The target is a B30.2/SPRY domain-containing protein from Episquamata: FSSLSSSAPTENITLDPDTAHPRLILSEDRKSVRQGEVRQDLPDNPERFDTQTYVLGCEGFTSGRHFWEVTVGSERGWWVGVARKSVKRKGVFSSGPMEGIWVFGKRGGLIRLFSPQVLLPLKRIRVALNYEGGRVSFYDADTAALLRAFPAASFSGETLQPFFYVSAKGHLALSEGRDRQGSRFAAEYASLCHLS

The starting binder is a 120-residue nanobody: QVQLVESGGGLVQAGGSLRLSCAASGFTGLITDWAWYRQAPGKQRELVAAINEDGTTIYADFVKGRFTISRGNAKNTVYLQMNSLSVEDTAVYYCATGIVDGGGNYHDYWGQGTQVTVSS

Here is the predicted structure of the unmutated complex.
Amino acid sequence: FSSLSSSAPTENITLDPDTAHPRLILSEDRKSVRQGEVRQDLPDNPERFDTQTYVLGCEGFTSGRHFWEVTVGSERGWWVGVARKSVKRKGVFSSGPMEGIWVFGKRGGLIRLFSPQVLLPLKRIRVALNYEGGRVSFYDADTAALLRAFPAASFSGETLQPFFYVSAKGHLALSEGRDRQGSRFAAEYASLCHLS
Amino acid sequence: QVQLVESGGGLVQAGGSLRLSCAASGFTGLITDWAWYRQAPGKQRELVAAINEDGTTIYADFVKGRFTISRGNAKNTVYLQMNSLSVEDTAVYYCATGIVDGGGNYHDYWGQGTQVTVSS
Repeated sequence: FSSLSSSAPTENITLDPDTAHPRLILSEDRKSVRQGEVRQDLPDNPERFDTQTYVLGCEGFTSGRHFWEVTVGSERGWWVGVARKSVKRKGVFSSGPMEGIWVFGKRGGLIRLFSPQVLLPLKRIRVALNYEGGRVSFYDADTAALLRAFPAASFSGETLQPFFYVSAKGHLALSEGRDRQGSRFAAEYASLCHLS
Repeated sequence: QVQLVESGGGLVQAGGSLRLSCAASGFTGLITDWAWYRQAPGKQRELVAAINEDGTTIYADFVKGRFTISRGNAKNTVYLQMNSLSVEDTAVYYCATGIVDGGGNYHDYWGQGTQVTVSS
């Protein structure tokens, strides 16, 4: 058991249905997402991704160090990471740090044929955000192995939110947040960002 | 109507170099990732290298250090610089790309392949 396992608490991230692409189906507790085959009849509000199958988490970060964990499948495409709140929502656009998007994952078809540099059967990904340090990093949550680290960026003045992509027939699920003692948050805190 | 056209294959002596290119045309939408695959006679197609839209690269263990994948986004082109070639690199090399269409759907497309033959 390494000293890294005594680490800071993890965030209890939930998915924001107002940002979700209309083909994305969120669970009732907003802890999981899959892509369905049919476009739902949802409003075309300004914050909704209308073309690419993305969704944001509810939590917005403007400081500090934050961690959360995502369970992913190996057969379909998925991304996990963070995006600026100001990221584009409409149309087709590139995804990378210059667009305000920092992600790790695989895109689908080409990745299904395999990536030998990431041969591990990835199941749980830990996303680490160091806001003041301008750093986004990704770890295998089971082994603590570093999977990806971005060069330092400047986030100052921006709100960062968890960011997710799933391909056709893909899915992913967020782990429950944990406090400093490792206890899970109560179910009501895992509830939706739209509850008042 | 999406077309991927490979070029730069051919015959080369062991220890030599080749540079493969692949250009995409006839598409609408956004090119996201590229990959090079190869298939030797009697073997299954295998990944050689891939590059995503933010420039992150992935290489098969057998080619790391000898080959370099790169992309020319303005030309909708991917390249594979192959150095220190050996007879074991003899194969048909295929480029592939993933494109997000106007409806947000991701599809992969494949070229016809270009032969690389390394003689001893």

The site is mostly loops. The binder's CDR1 lies against target Val92 to Ser94, Arg107 and Leu110. CDR2 reaches target Trp79, Ser95, Arg107 and Arg148, while CDR3 covers target Val92, Arg107, Gly108 and Leu110. Numbering runs sequentially along each chain and follows no antibody scheme. All structures and binding outcomes here are computed, not measured. Each round modifies the running best, initially the starting binder.

Round 1 tries A96T+V100I in CDR3, where Ala96 grazes target Leu110 and Val100 rests on target Val92. Predicted binding is weaker, and the starting binder stays. The variant has no reliable pose, so contacts cannot explain the result, though either larger side chain might crowd the interface.

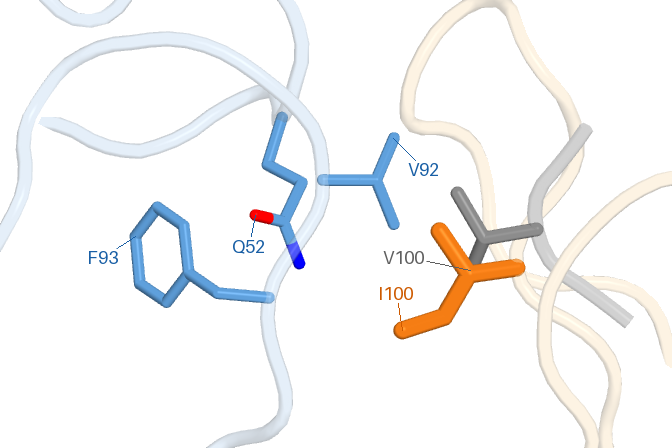
V100I near target Gln52, Val92 and Phe93, with the old side chain gray, the new one orange and target residues blue. These views use one predicted model apiece and draw its polar contacts as dashes; the text goes by what most predictions agree on, which may be fewer bonds.

Round 2 makes W34S+A50Q. Trp34 in CDR1 only brushes target Leu110, and Ala50 in CDR2 has no steady partner. The pair is predicted to strengthen binding and becomes the running best. Ser34 makes no lasting contact, while Gln50 lies against target Ile111 and hydrogen-bonds to the backbone of target Arg112. The pose shifts, bringing binder Asp33 onto target Ile111, and binder Asn52 and Ile58 onto target Phe114. Either the new hydrogen bond or removal of the bulky tryptophan could be responsible.

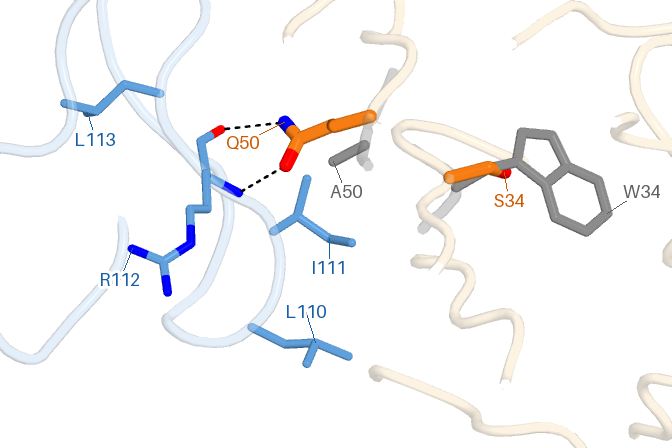
W34S+A50Q beside target Leu110, Ile111, Arg112 and Leu113.

Round 3 tests N52L+E53D in CDR2. Asn52 touches target Phe114. Glu53 lies against target Trp79 and Ser95, hydrogen-bonds to that serine's backbone and forms a salt bridge with target Arg107. The changes are computed to be strongly unfavorable and are dropped. No dependable pose emerges, but aspartate is one methylene shorter than glutamate and may not reach all those partners.

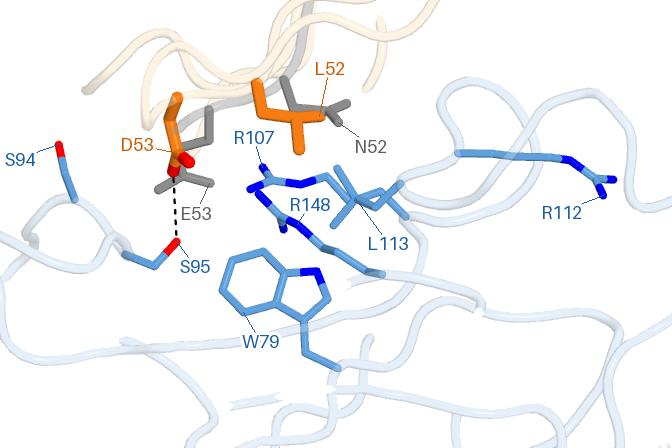
N52L+E53D with target Trp79, Ser95, Arg107 and Leu113.

Round 4 pairs N52V+V100W, replacing the asparagine on target Phe114 and the valine on target Val92 and Arg107. Predicted binding is much weaker. Val52 meets target Leu113, and Trp100 spreads over target Gln52, Tyr54, Val92 and Tyr165. Binder Thr32 and Asp33 gain polar bonds to target Arg107, while binder Tyr106 leaves target Gly108. Added contacts need not mean a better fit, and accommodating the large indole may cost more than it returns.

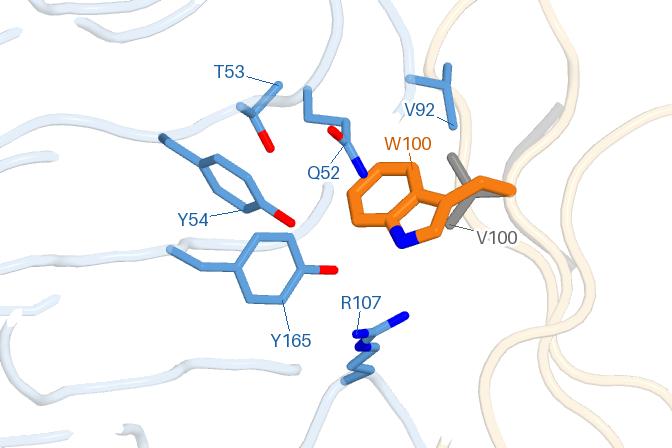
V100W among target Gln52, Tyr54, Val92, Arg107 and Tyr165.

Round 5 combines Q50A+E53D+N105D. Gln50 holds target Ile111 and Arg112, Glu53 spans target Trp79, Ser95 and Arg107, and Asn105 in CDR3 skims target Arg23. The set is predicted to be highly deleterious. Asp105 gains a salt bridge to target Arg23, but Ala50 loses the backbone hydrogen bond, and Asp53 retains only its salt bridge. This suggests that charge alone cannot replace glutamate's reach, although that change is not isolated.

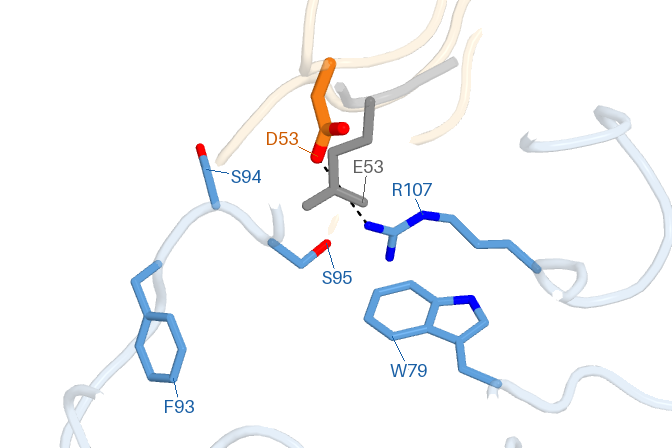
E53D beside target Trp79, Ser95 and Arg107.

Round 6 introduces T32Q+Q50Y. Thr32 in CDR1 leans on target Arg107, and Gln50 contacts target Ile111 and the Arg112 backbone. The pair is predicted to weaken binding greatly. The variant cannot be placed with confidence. Both replacements are larger, so crowding is one possible cause.

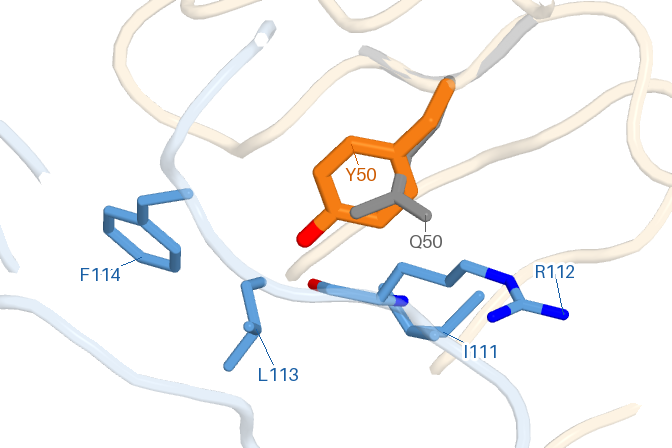
Q50Y laid onto the earlier design's pose, with target Ile111 to Phe114.

In round 7, L30T+G103K alters the CDR1 leucine against target Val92 and Ser94 and a CDR3 glycine in light contact with target Arg23 and Thr51. Predicted binding is far weaker, with no trustworthy pose. Threonine offers less nonpolar surface than leucine, and lysine would bring positive charge near an arginine, so either might hurt.

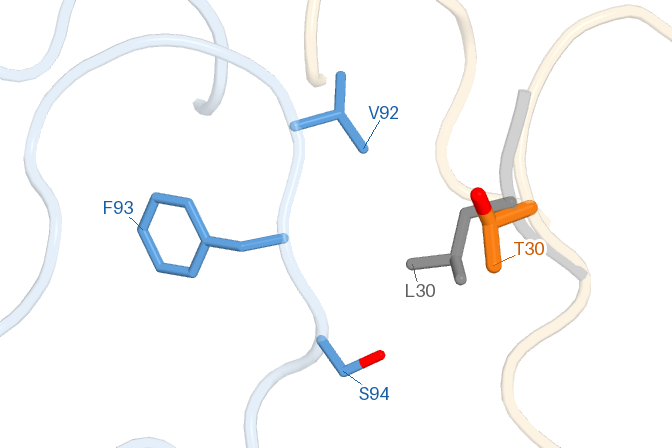
L30T next to target Val92, Phe93 and Ser94.

Round 8 makes A96S+Y106L in CDR3. Ala96 now sits against target Leu110, and Tyr106 covers target Arg107 and Gly108. The result is computed to be very unfavorable, and its pose is uncertain. An aromatic ring can lie flat along an arginine in a way leucine cannot, and serine may suit a hydrophobic neighbor less well than alanine does.

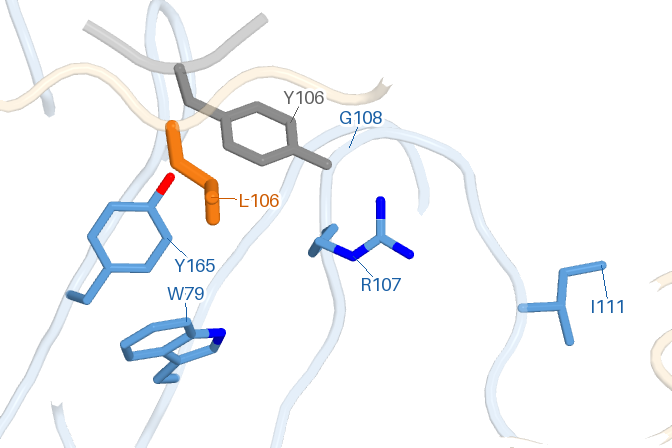
Y106L with target Trp79, Arg107, Gly108 and Tyr165.

Round 9, E53D+Y106T, changes two neighbors of target Arg107. Glu53 also engages target Trp79 and Ser95, and Tyr106 touches target Gly108. Predicted binding is much weaker. With no reliable structure, the reason is a guess: shortening both side chains may leave that arginine poorly enclosed.

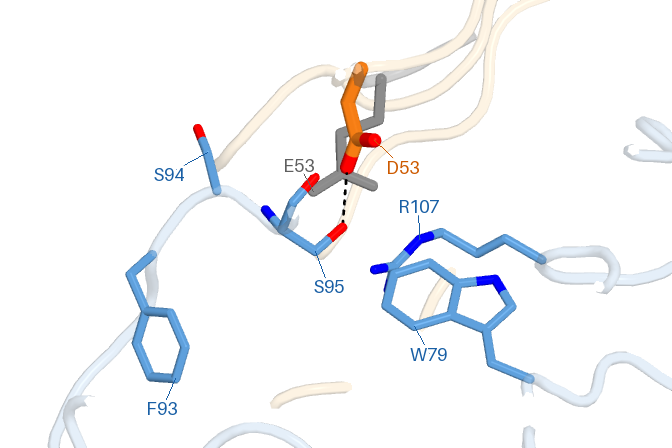
E53D near target Trp79, Phe93 to Ser95, and Arg107.

Round 10 tries T56E+T57W in CDR2. Thr56 lightly touches target Phe114 and Arg148, while Thr57 has no consistent contact. The pair is predicted to be strongly deleterious, so the round 2 design remains the running best. Glu56 forms a salt bridge with target Arg148, but binder Asp54 loses its own, and Trp57 finds no partner. Binder Leu30 and Asp33 also slip off target Ser94 and Ile111, respectively. The new acid appears to displace an existing interaction.

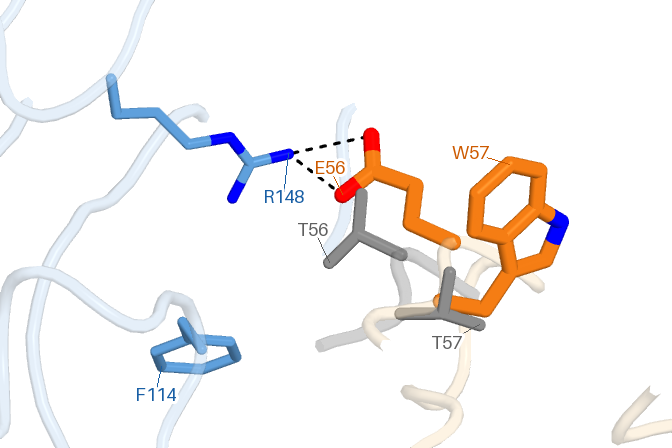
T56E+T57W beside target Phe114 and Arg148.

Round 11 combines Q50A+T56Y+D108V. Gln50 engages target Ile111 and Arg112, Thr56 grazes target Phe114 and Arg148, and Asp108 in CDR3 rests on target Leu110. Predicted binding is stronger, and all three changes enter the running best. Tyr56 lies along target Arg148 and hydrogen-bonds to the backbone of target Leu147. Val108 keeps the leucine contact, while Ala50 only brushes target Ile111. The pose shifts so that binder Asp33 and Ala35 meet target Leu110 as binder Ala96 leaves it, and binder Asn52 leaves target Phe114. Tyrosine plausibly engages the arginine without competing for its charge, and valine should suit a leucine better than aspartate does, but their effects cannot be separated.

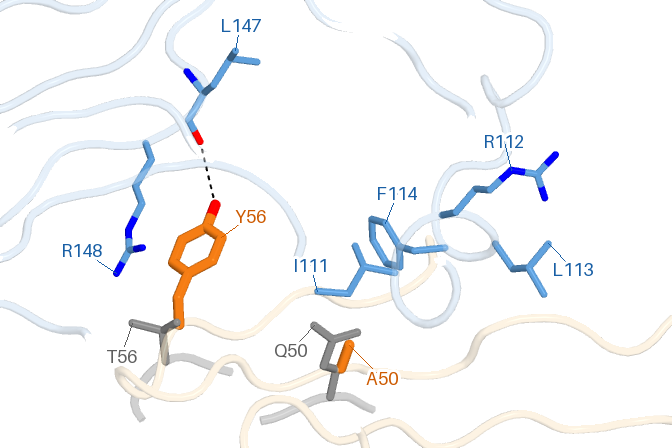
Q50A+T56Y with target Ile111, Phe114, Leu147 and Arg148.

Round 12 tests L30T+D54P. Leu30 contacts target Val92 and Ser94, and Asp54 in CDR2 forms the salt bridge with target Arg148. The changes are predicted to weaken binding sharply and are discarded. The pose is unresolved, but proline cannot make that bridge and may distort the loop, on top of any cost from losing leucine.

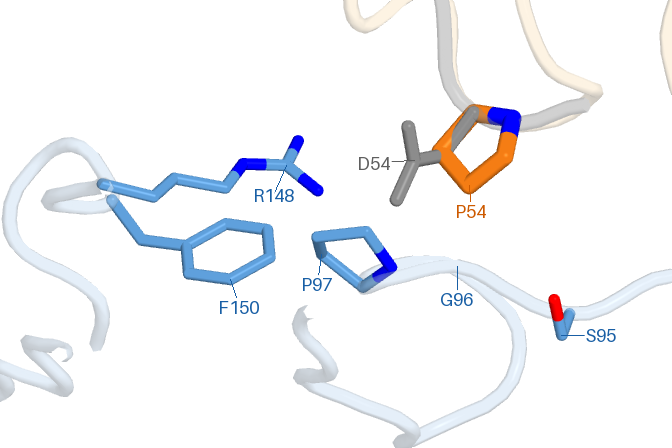
D54P laid onto the earlier design's pose, near target Pro97, Arg148 and Phe150.

Round 13 makes N52L+Y59A in CDR2. Asn52 now just skims target Ile111, and Tyr59 has no steady contact. The pair is computed to be favorable and joins the running best. Leu52 lightly touches target Gly105, Ile111 and Arg148, and Ala59 gains no partner, so the contacts do little to explain the gain. N52L also appears in round 3, where its companion E53D or the earlier pose may account for the opposite outcome.

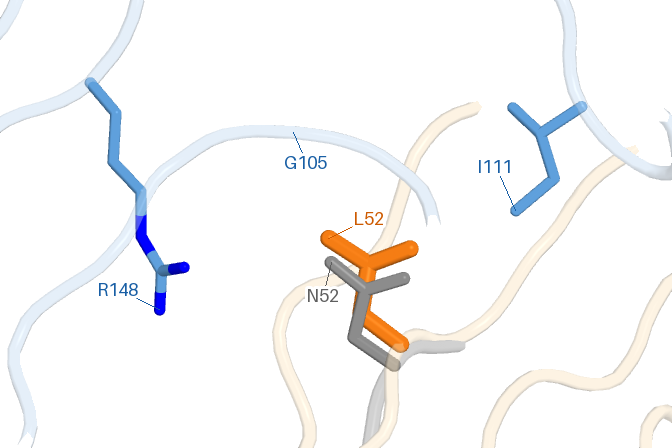
N52L among target Gly105, Ile111 and Arg148.

Round 14 introduces L30Y+L52V+D54F. Leu30 sits on target Val92 and Ser94, Leu52 grazes target Gly105, Ile111 and Arg148, and Asp54 pairs with that arginine. Predicted binding is far weaker. Tyr30 covers target Val92 to Ser94 and hydrogen-bonds to target Gln52, Arg107 and the Phe93 backbone, while Val52 makes only faint contacts. Phe54 touches target Val103 and hydrogen-bonds through its own backbone to target Arg148. However, the salt bridge is gone and binder Val100 leaves target Val92, losses that may outweigh the new bonds.

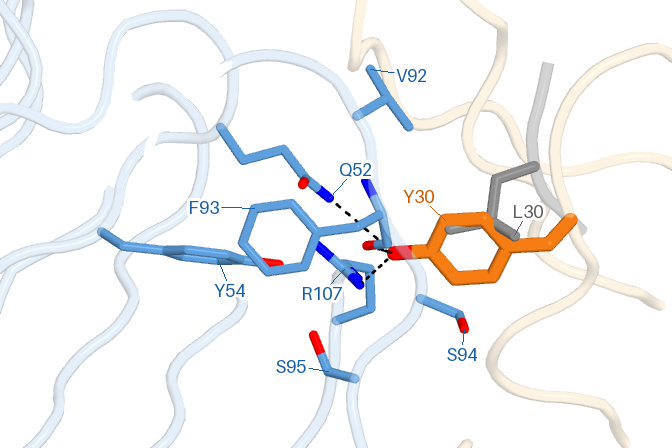
L30Y with target Gln52, Val92, Phe93, Ser94 and Arg107.

In round 15, L30T+Y106Q replaces the leucine on target Val92 and Ser94 and the tyrosine over target Arg107 and Gly108. This is computed to be highly unfavorable. No convincing pose is found, though smaller polar side chains would probably cover both patches less well.

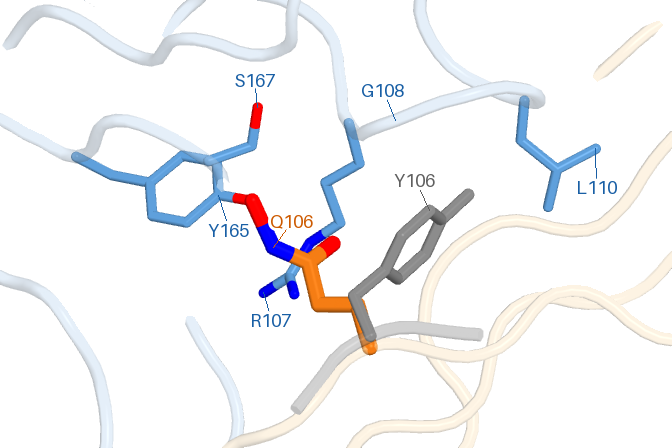
Y106Q near target Arg107, Gly108, Leu110 and Tyr165.

Round 16 tries L30Y+D33G+G103H. Leu30 meets target Val92 and Ser94, Asp33 in CDR1 lies on target Leu110 and Ile111, and Gly103 brushes target Arg23 and Thr51. The set is predicted to be severely deleterious and is not kept. Its placement is uncertain. Glycine removes a contacting side chain and may loosen CDR1, while either new ring could crowd its surroundings.

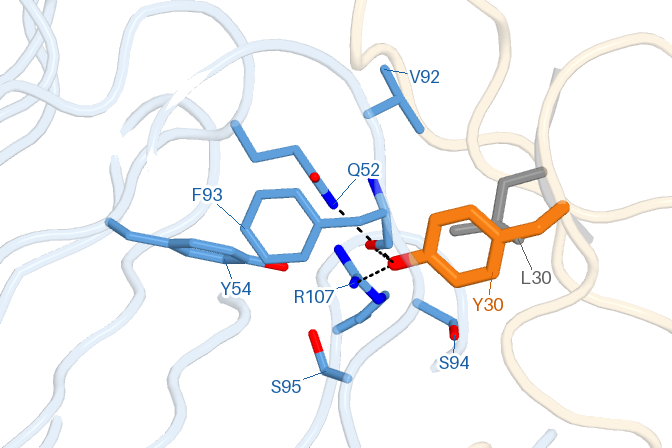
L30Y beside target Gln52, Tyr54, Val92 to Ser95, and Arg107.

The best design overall comes from round 13 and carries W34S+N52L+T56Y+Y59A+D108V, with position 50 back at alanine. Its predicted binding is much stronger than that of the starting binder, and its interface is modelled with confidence.

Its sequence is: QVQLVESGGGLVQAGGSLRLSCAASGFTGLITDSAWYRQAPGKQRELVAAILEDGYTIAADFVKGRFTISRGNAKNTVYLQMNSLSVEDTAVYYCATGIVDGGGNYHVYWGQGTQVTVSS

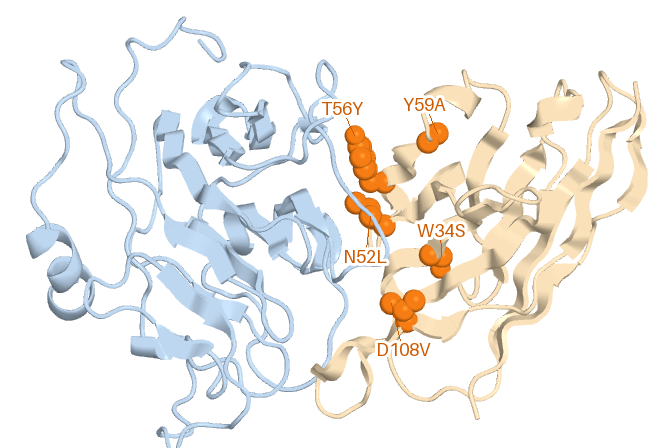
The final complex, with the target pale blue, the binder pale orange and side chains that differ from the start as orange spheres.

The predictions favor a binder that meets both target Arg107 and target Arg148 with an acid and an aromatic ring. Binder Glu53 and Tyr106 serve the first, with glutamate long enough to reach target Trp79 and Ser95 as well. Binder Asp54 and Tyr56 serve the second. Around target Val92, the preference is for medium aliphatic side chains, binder Leu30 and Val100. Target Leu110 and Ile111 take compact neighbors, binder Asp33, Ala35, Ala50 and Val108. Binder Tyr37 adds a hydrogen bond to the target Leu110 backbone, and binder Asn105 one to target Arg23.

Because every change comes with others, advice on single positions is an inference. With that caution, the predictions argue against shortening binder Glu53, removing the charge at 54 or the ring at 106, adding a competing acid at 56, enlarging the valine at 100, or exchanging the leucine at 30 for threonine or tyrosine.